# Minibinder replacements against a MazG domain protein

The target is a MazG nucleotide pyrophosphohydrolase domain-containing protein from Gammaproteobacteria.

Target sequence: VREAWQSGDQAHIQEEIGDLLLVAVNLARHMKVNPELALKQSTQKFMTRFRYIEEQVAASERKLTDCELTELDEFWNAAKLALKK

Starting minibinder: SKTEQALSRAKKAGDRAKEILSEAGVELDDEDDDYDEDTKIAIRTAYDIVTDALGFLPFVIIVEKMAS

In silico complex, binder last:
């Protein structure tokens, strides 16, 4: 029906994400952290965490797509703890 | 949707980070880099809050996309 992609809705989502990214980049600058290197490291962390979570969910005979937000949050936090370096 | 909930949480995370910075007297636009230790801790705390939200949000988005 619509859709309009609602370029308005997409623009609002993009704006909110952009604001958050701008805060992160400015904070990295104040910490004297190279933002390009930080992004590369964060991307690797994300990929490693996602893989870990996929393995944990598969071992429990569940599907990631069947998890509620609170369960996804729990998996995410467990991955952060298990993969702390 | 889960994505809408995760976006709401990401916005709240950004607001909390800004609140922490405001209480510490940090202006994002300044070139000031002569902070005491308590202020540096606040900056790091705000950074961790924001970057965690920037990891969880795309995780949720991807999971919802997998369902479609």
């Amino acid at each position: 029906v619509r859709e309009a992609w609602q370029s308005g809705d997409q623009a609002h989502i993009q704006e909110e994400i952009g604001d958050l990214l701008l805060v992160a980049v400015n904070l990295a600058r104040h910490m004297k952290v190279n933002p390009e290197l930080a992004l590369k490291q964060s991307t690797q962390k994300f990929m490693t965490r996602f893989r870990y979570i996929e393995e944990q969910v598969a071992a429990s005979e569940r599907k990631l797509t069947d998890c509620e937000l609170t369960e996804l949050d729990e998996f995410w936090n467990a991955a952060k703890l298990a993969l702390k370096k | 949707s889960k994505t809408e909930q995760a976006l709401s949480r990401a916005k709240k995370a950004g607001d909390r980070a800004k609140e922490i910075l405001s209480e510490a007297g940090v202006e994002l636009d300044d070139e000031d880099d002569d902070y005491d230790e308590d202020t540096k801790i606040a900056i790091r705390t705000a950074y961790d809050i924001v970057t965690d939200a920037l990891g969880f949000l795309p995780f949720v988005i991807i999971v919802e996309k997998m369902a479609s």

All structures and binding effects described here come from computational prediction, not from laboratory measurement.

## D32T+L54Y

Binder loop residue Asp32 grazes target His30, while Leu54, in helix 2, rests on target Leu20 and Leu21. The predicted annotation for D32T+L54Y is affinity-reducing, so the starting sequence remains the working design. Thr32 still only grazes His30. Tyr54 reaches target Ala24 and hydrogen-bonds to the backbone of both leucines, but a large polar ring may suit this aliphatic patch poorly.

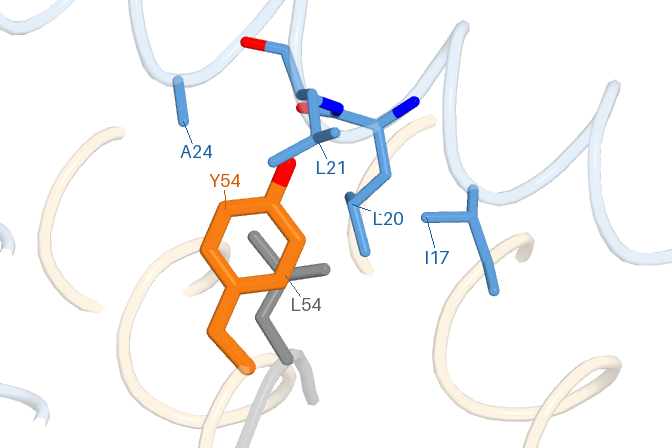
L54Y beside target Ile17, Leu20, Leu21 and Ala24, with the old side chain gray, the new one orange and target residues blue. In every panel, a dashed line is a polar contact in that particular model; a bond that most other predictions lack is treated as absent in the text.

## E27V

Binder Glu27, in the loop, has only marginal contact with target His30. The likely effect of E27V is that binding gets neither stronger nor weaker, and it is not kept. Val27 makes a backbone hydrogen bond to His30, but the side chain here appears to matter little.

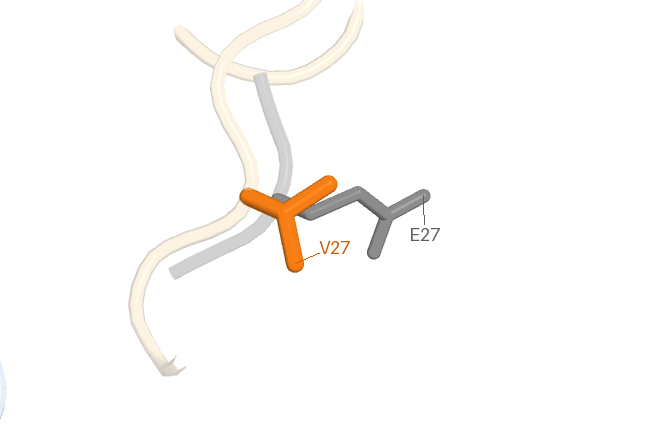
E27V, with no target residue near enough to be drawn.

## I43M+V63H

In binder helix 2, Ile43 contacts target Met31, and Val63 contacts target Leu64 and Leu72. The computed effect of I43M+V63H on binding is negative, and the mutant is dropped. Met43 extends to target Leu27 and His30. His63 trades Leu72 for Phe50, while binder Phe59 and Ile62 lose target Phe46. A polar imidazole may unsettle this hydrophobic cluster, though Met43 could also contribute.

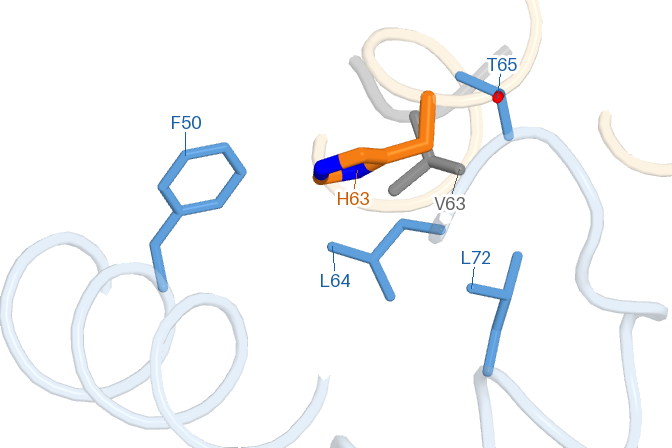
V63H with target Phe50, Leu64, Thr65 and Leu72.

## D52N+V63L

Binder Asp52, in helix 2, hydrogen-bonds to target Trp76 and forms a salt bridge with Lys80; Val63 sits against target Leu64 and Leu72. D52N+V63L is predicted to disfavor complex formation strongly and is discarded. The mutant cannot be placed reliably on the target. Asparagine lacks the charge for the salt bridge, and leucine may crowd its neighbors, so either could be responsible.

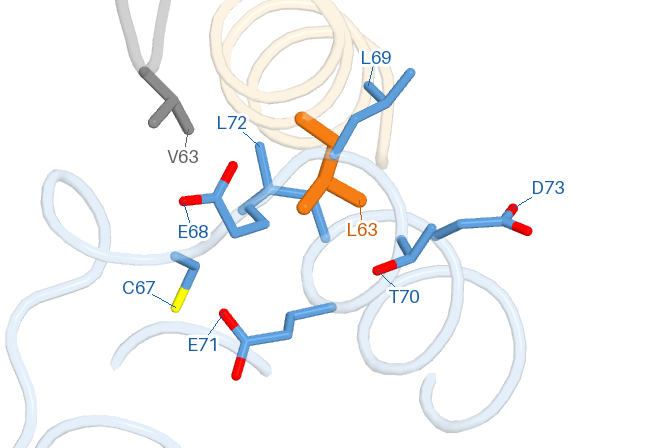
V63L overlaid on the working design's pose, with target residues Cys67 through Asp73.

## A46M

Binder Ala46, in helix 2, brushes target Leu27. The predicted annotation for A46M is strongly affinity-reducing, so alanine stays. No dependable binding pose emerges. The light contact made by alanine probably reflects a tight space that cannot hold methionine.

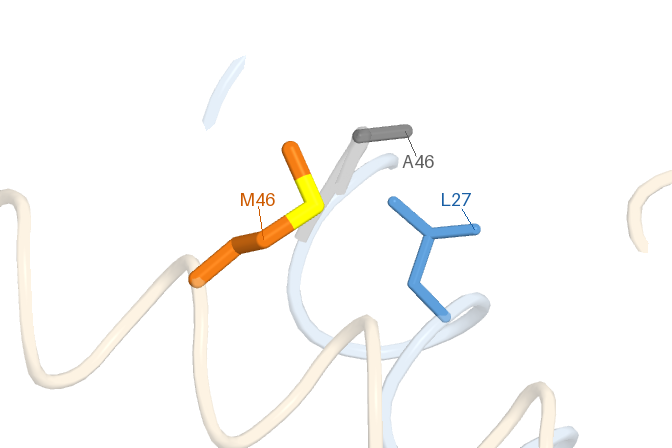
A46M overlaid on the working design's pose, next to target Leu27.

## G55Y+F59L

In binder helix 2, Gly55 lies just within reach of target Phe46 and Trp76. Phe59 nestles among those residues and target Phe50, Ile53, Leu64 and Leu72. The likely effect of G55Y+F59L is that binding gets much weaker, and neither replacement is kept. Tyr55 meets Phe46 and Trp76 and hydrogen-bonds to target Ser42, while Leu59 loses Leu64 and Leu72. The pair may put bulk where there is little room while underfilling the neighboring pocket.

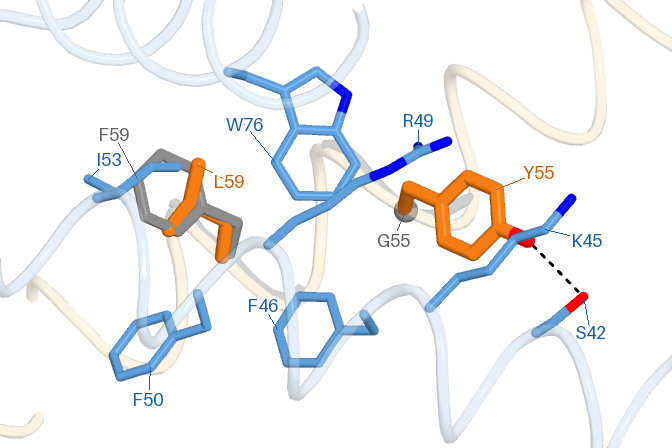
G55Y+F59L with target Ser42, Lys45, Phe46, Arg49, Phe50, Ile53 and Trp76.

## D30E+I43P

Binder loop residue Asp30 skims target Arg29 and His30, and Ile43 leans on target Met31. The modelled effect of D30E+I43P on binding is strongly negative, leaving the working design unchanged. The prediction settles on no reliable pose. Proline lacks a backbone amide hydrogen and may distort helix 2, making it a likelier cause than the conservative glutamate replacement.

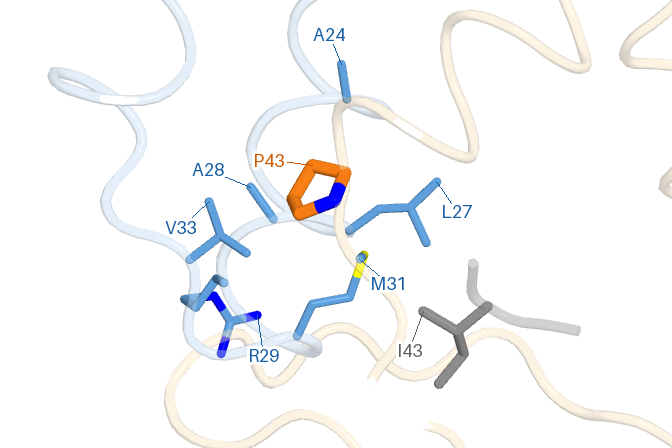
I43P overlaid on the working design's pose, with target Ala24, Leu27, Ala28, Arg29, Met31 and Val33.

## G14A+I43L

Binder Gly14, in helix 1, hardly reaches target Leu20, while Ile43 contacts target Met31. G14A+I43L likely favors complex formation, and this mutant becomes the working design. Ala14 lightly touches target Leu20 and Val23, Leu43 shifts toward target His30, and binder Lys11 gains a salt bridge with target Glu16. Some hydrophobic contacts along helix 2 disappear. Both new residues favor helices more than their predecessors, which may explain the gain, but their contributions cannot be separated.

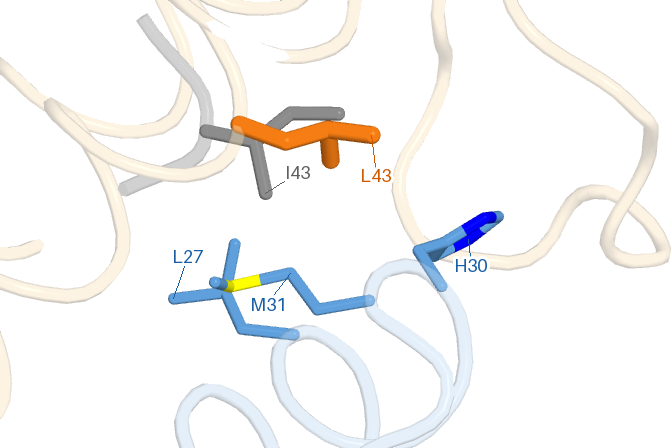
I43L with target Leu27, His30 and Met31.

## A14E+A46V

Binder Ala14 grazes target Leu20 and Val23, and Ala46 grazes target Leu27. The predicted annotation for A14E+A46V is strongly affinity-reducing, so both alanines remain. Glu14 now presses on Leu20 and Val46 on Leu27, while binder Lys2 and Leu7 lose contacts. A carboxylate against leucine is probably costly, and valine, like methionine earlier, may be too large for position 46.

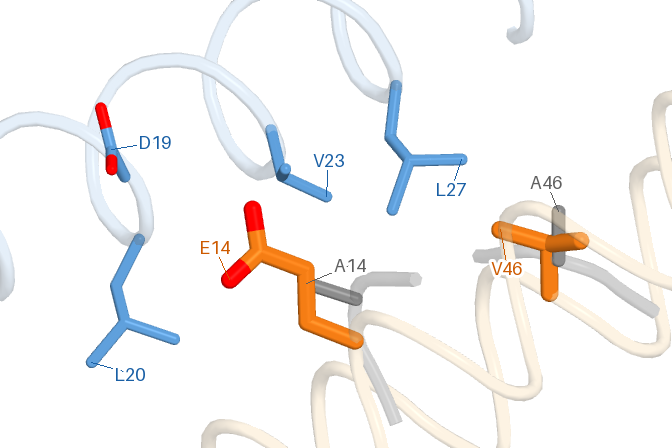
A14E+A46V with target Asp19, Leu20, Val23 and Leu27.

## L21K+L54M

Binder Leu21, in helix 1, contacts target Leu27, and Leu54 contacts target Leu20. The likely effect of L21K+L54M is that binding gets far weaker, and the mutant is set aside. Its position on the target is uncertain. Lysine plausibly brings an unpaired charge into a hydrophobic contact, although methionine may also fit poorly.

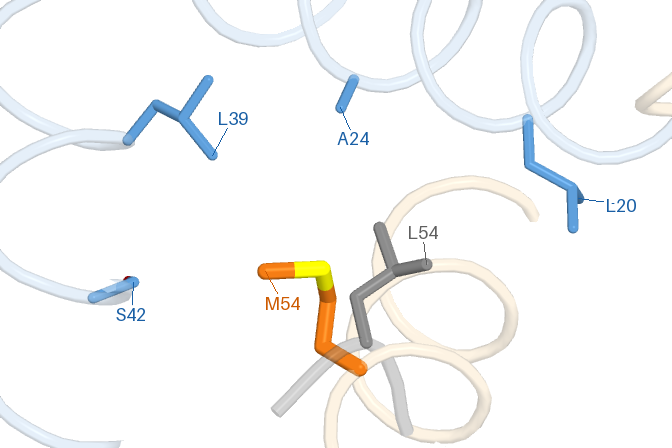
L54M with target Leu20, Ala24, Leu39 and Ser42.

## K2L+F56N

Binder Lys2, at the start of helix 1, hydrogen-bonds to the backbone of target Cys67 and touches Glu68 and Leu69. Phe56, in helix 2, covers target Leu69, Leu72, Asp73 and Trp76. The computed effect of K2L+F56N on binding is negative, and it is not adopted. Leu2 keeps the packing but loses the hydrogen bond. Asn56 hydrogen-bonds to Asp73 and still touches Trp76, yet gives up both target leucines. The new polar contact probably cannot repay these losses.

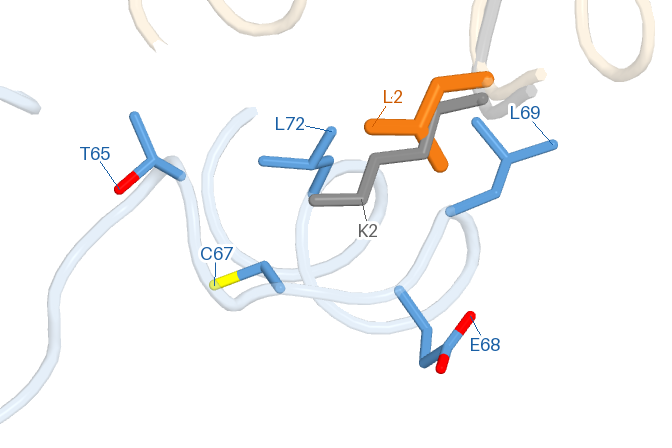
K2L with target Thr65, Cys67, Glu68, Leu69 and Leu72.

## E4R

Binder Glu4, in helix 1, has no persistent contact with the target. E4R likely favors complex formation and joins the working design. Arg4 forms a salt bridge with target Asp9, although binder Lys2 loses its packing against target Glu68 and Leu69. The benefit probably comes from exchanging a like charge near Asp9 for a complementary one.

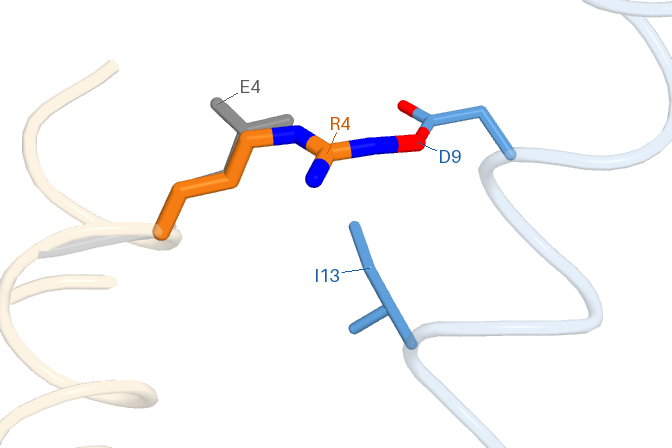
E4R with target Asp9 and Ile13.

## Q5R+Y47F

Binder Gln5, in helix 1, touches target Leu69, while Tyr47, in helix 2, lies against target Leu27, Ala28 and Met31. The predicted annotation for Q5R+Y47F is affinity-reducing, and the pair is not kept. Both new residues retain the old partners, and binder Lys11 loses target Leu20. These small contact changes do not explain the result.

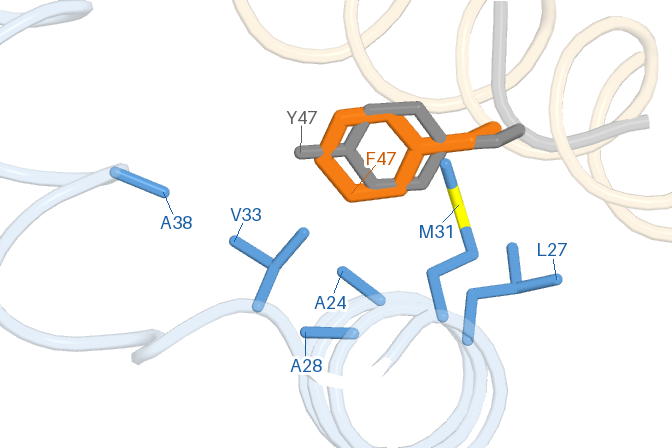
Y47F with target Ala24, Leu27, Ala28, Met31, Val33 and Ala38.

## Y47F+P58L

Binder Tyr47 contacts target Leu27, Ala28 and Met31, and Pro58, within helix 2, contacts target Phe46. The likely effect of Y47F+P58L is that binding gets stronger, and both replacements enter the working design. Phe47 retains only Met31, while Leu58 stays on Phe46. Leucine may regularize the helix while preserving a hydrophobic contact. Since Y47F also appears in the previous, less favorable mutant, P58L is the more plausible contributor, but neither is tested alone.

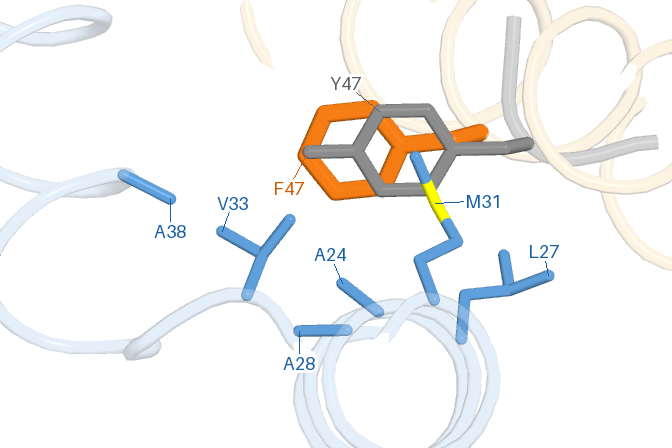
Y47F beside target Ala24, Leu27, Ala28, Met31, Val33 and Ala38.

## G55D

Binder Gly55 makes glancing contact with target Phe46 and Trp76. The modelled effect of G55D on binding is negative, so glycine stays. Asp55 lies against Trp76, and binder Asp52 loses its salt bridge with target Arg49, its hydrogen bond to Trp76 and its packing against Lys80. Together with the Tyr55 mutant, this suggests that position 55 has little room for a side chain.

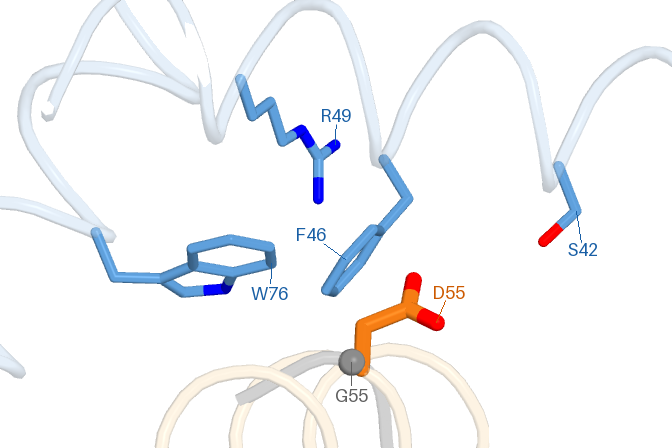
G55D with target Ser42, Phe46, Arg49 and Trp76.

## R4H

Binder Arg4 forms a salt bridge with target Asp9. R4H likely leaves complex formation about unchanged, and arginine is retained. His4 hydrogen-bonds to Asp9 and touches target Ile13. A full positive charge therefore seems optional: donating a hydrogen bond, or simply removing the original glutamate, may suffice.

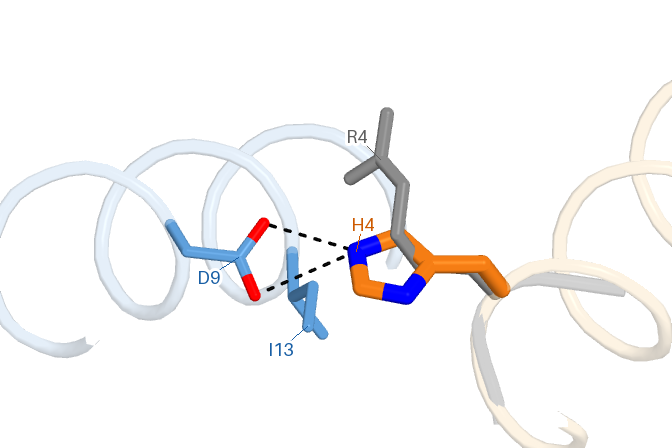
R4H with target Asp9 and Ile13.

## L7N+L43Y

Binder Leu7, in helix 1, rests on target Ile13 and Glu16, while Leu43 now contacts both target His30 and Met31. The predicted annotation for L7N+L43Y is strongly affinity-reducing, and the mutant is dropped. Asn7 keeps its partners and adds a hydrogen bond to Glu16. Tyr43 loses Met31, and binder Leu28 and Asp32 lose packing against His30. A polar amide beside Ile13, a bulky ring beside the loop, or both may be responsible.

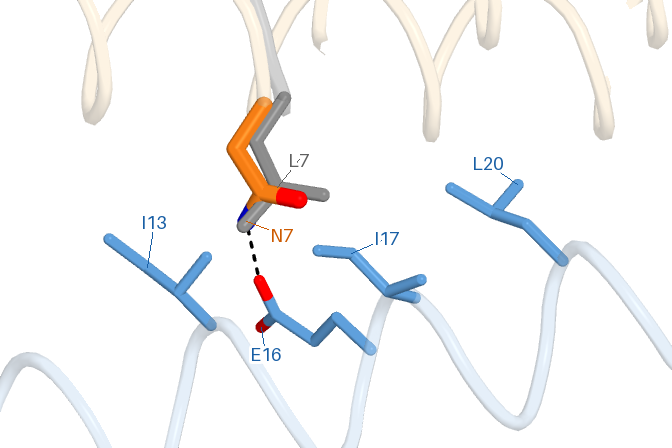
L7N with target Ile13, Glu16, Ile17 and Leu20.

## The final design

The best design carries E4R+G14A+I43L+Y47F+P58L. It is predicted to bind far better than the starting minibinder, with a confidently modelled interface.

Final sequence: SKTRQALSRAKKAADRAKEILSEAGVELDDEDDDYDEDTKIALRTAFDIVTDALGFLLFVIIVEKMAS

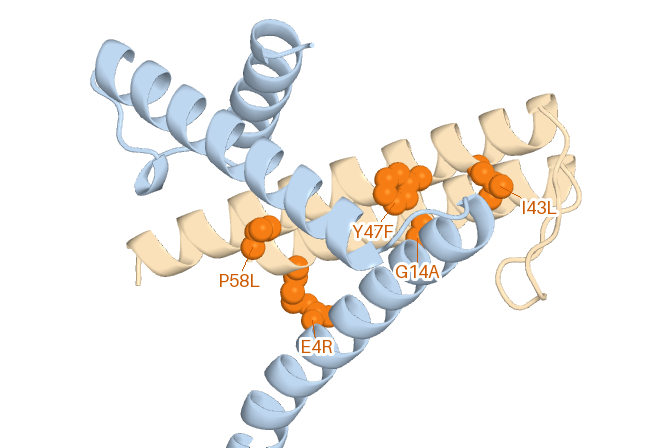
The final complex, with the target pale blue, the binder pale orange and side chains that differ from the start shown as orange spheres.

## What the predictions favor

The predictions favor a hydrophobic face on binder helix 2. Aromatic Phe56 and Phe59, flanked by aliphatic Leu58, Val60, Ile62 and Val63, cover the target surface formed by Phe46, Phe50, Ile53, Leu64, Leu69, Leu72 and Trp76. Binder Leu43, Phe47, Val50 and Leu54 continue this face toward target Met31, Leu27, Val23 and Leu20, while binder Leu7 covers target Ile13.

Around the edges, the favored design pairs complementary charges: binder Arg4 with target Asp9, Arg9 with Asp73, Lys11 with Glu16, and Asp52 with Arg49 and Lys80. Histidine serves about as well at binder position 4. The binder loop hydrogen-bonds to target Arg29, His30 and Lys32, largely through backbone atoms.

The predictions argue for keeping binder positions 46 and 55 small, where single replacements give the clearest evidence. Paired replacements suggest, less firmly, avoiding charge at 14 and 21, proline within helix 2, and polar side chains at 7, 54, 56 and 63, even when they add a hydrogen bond.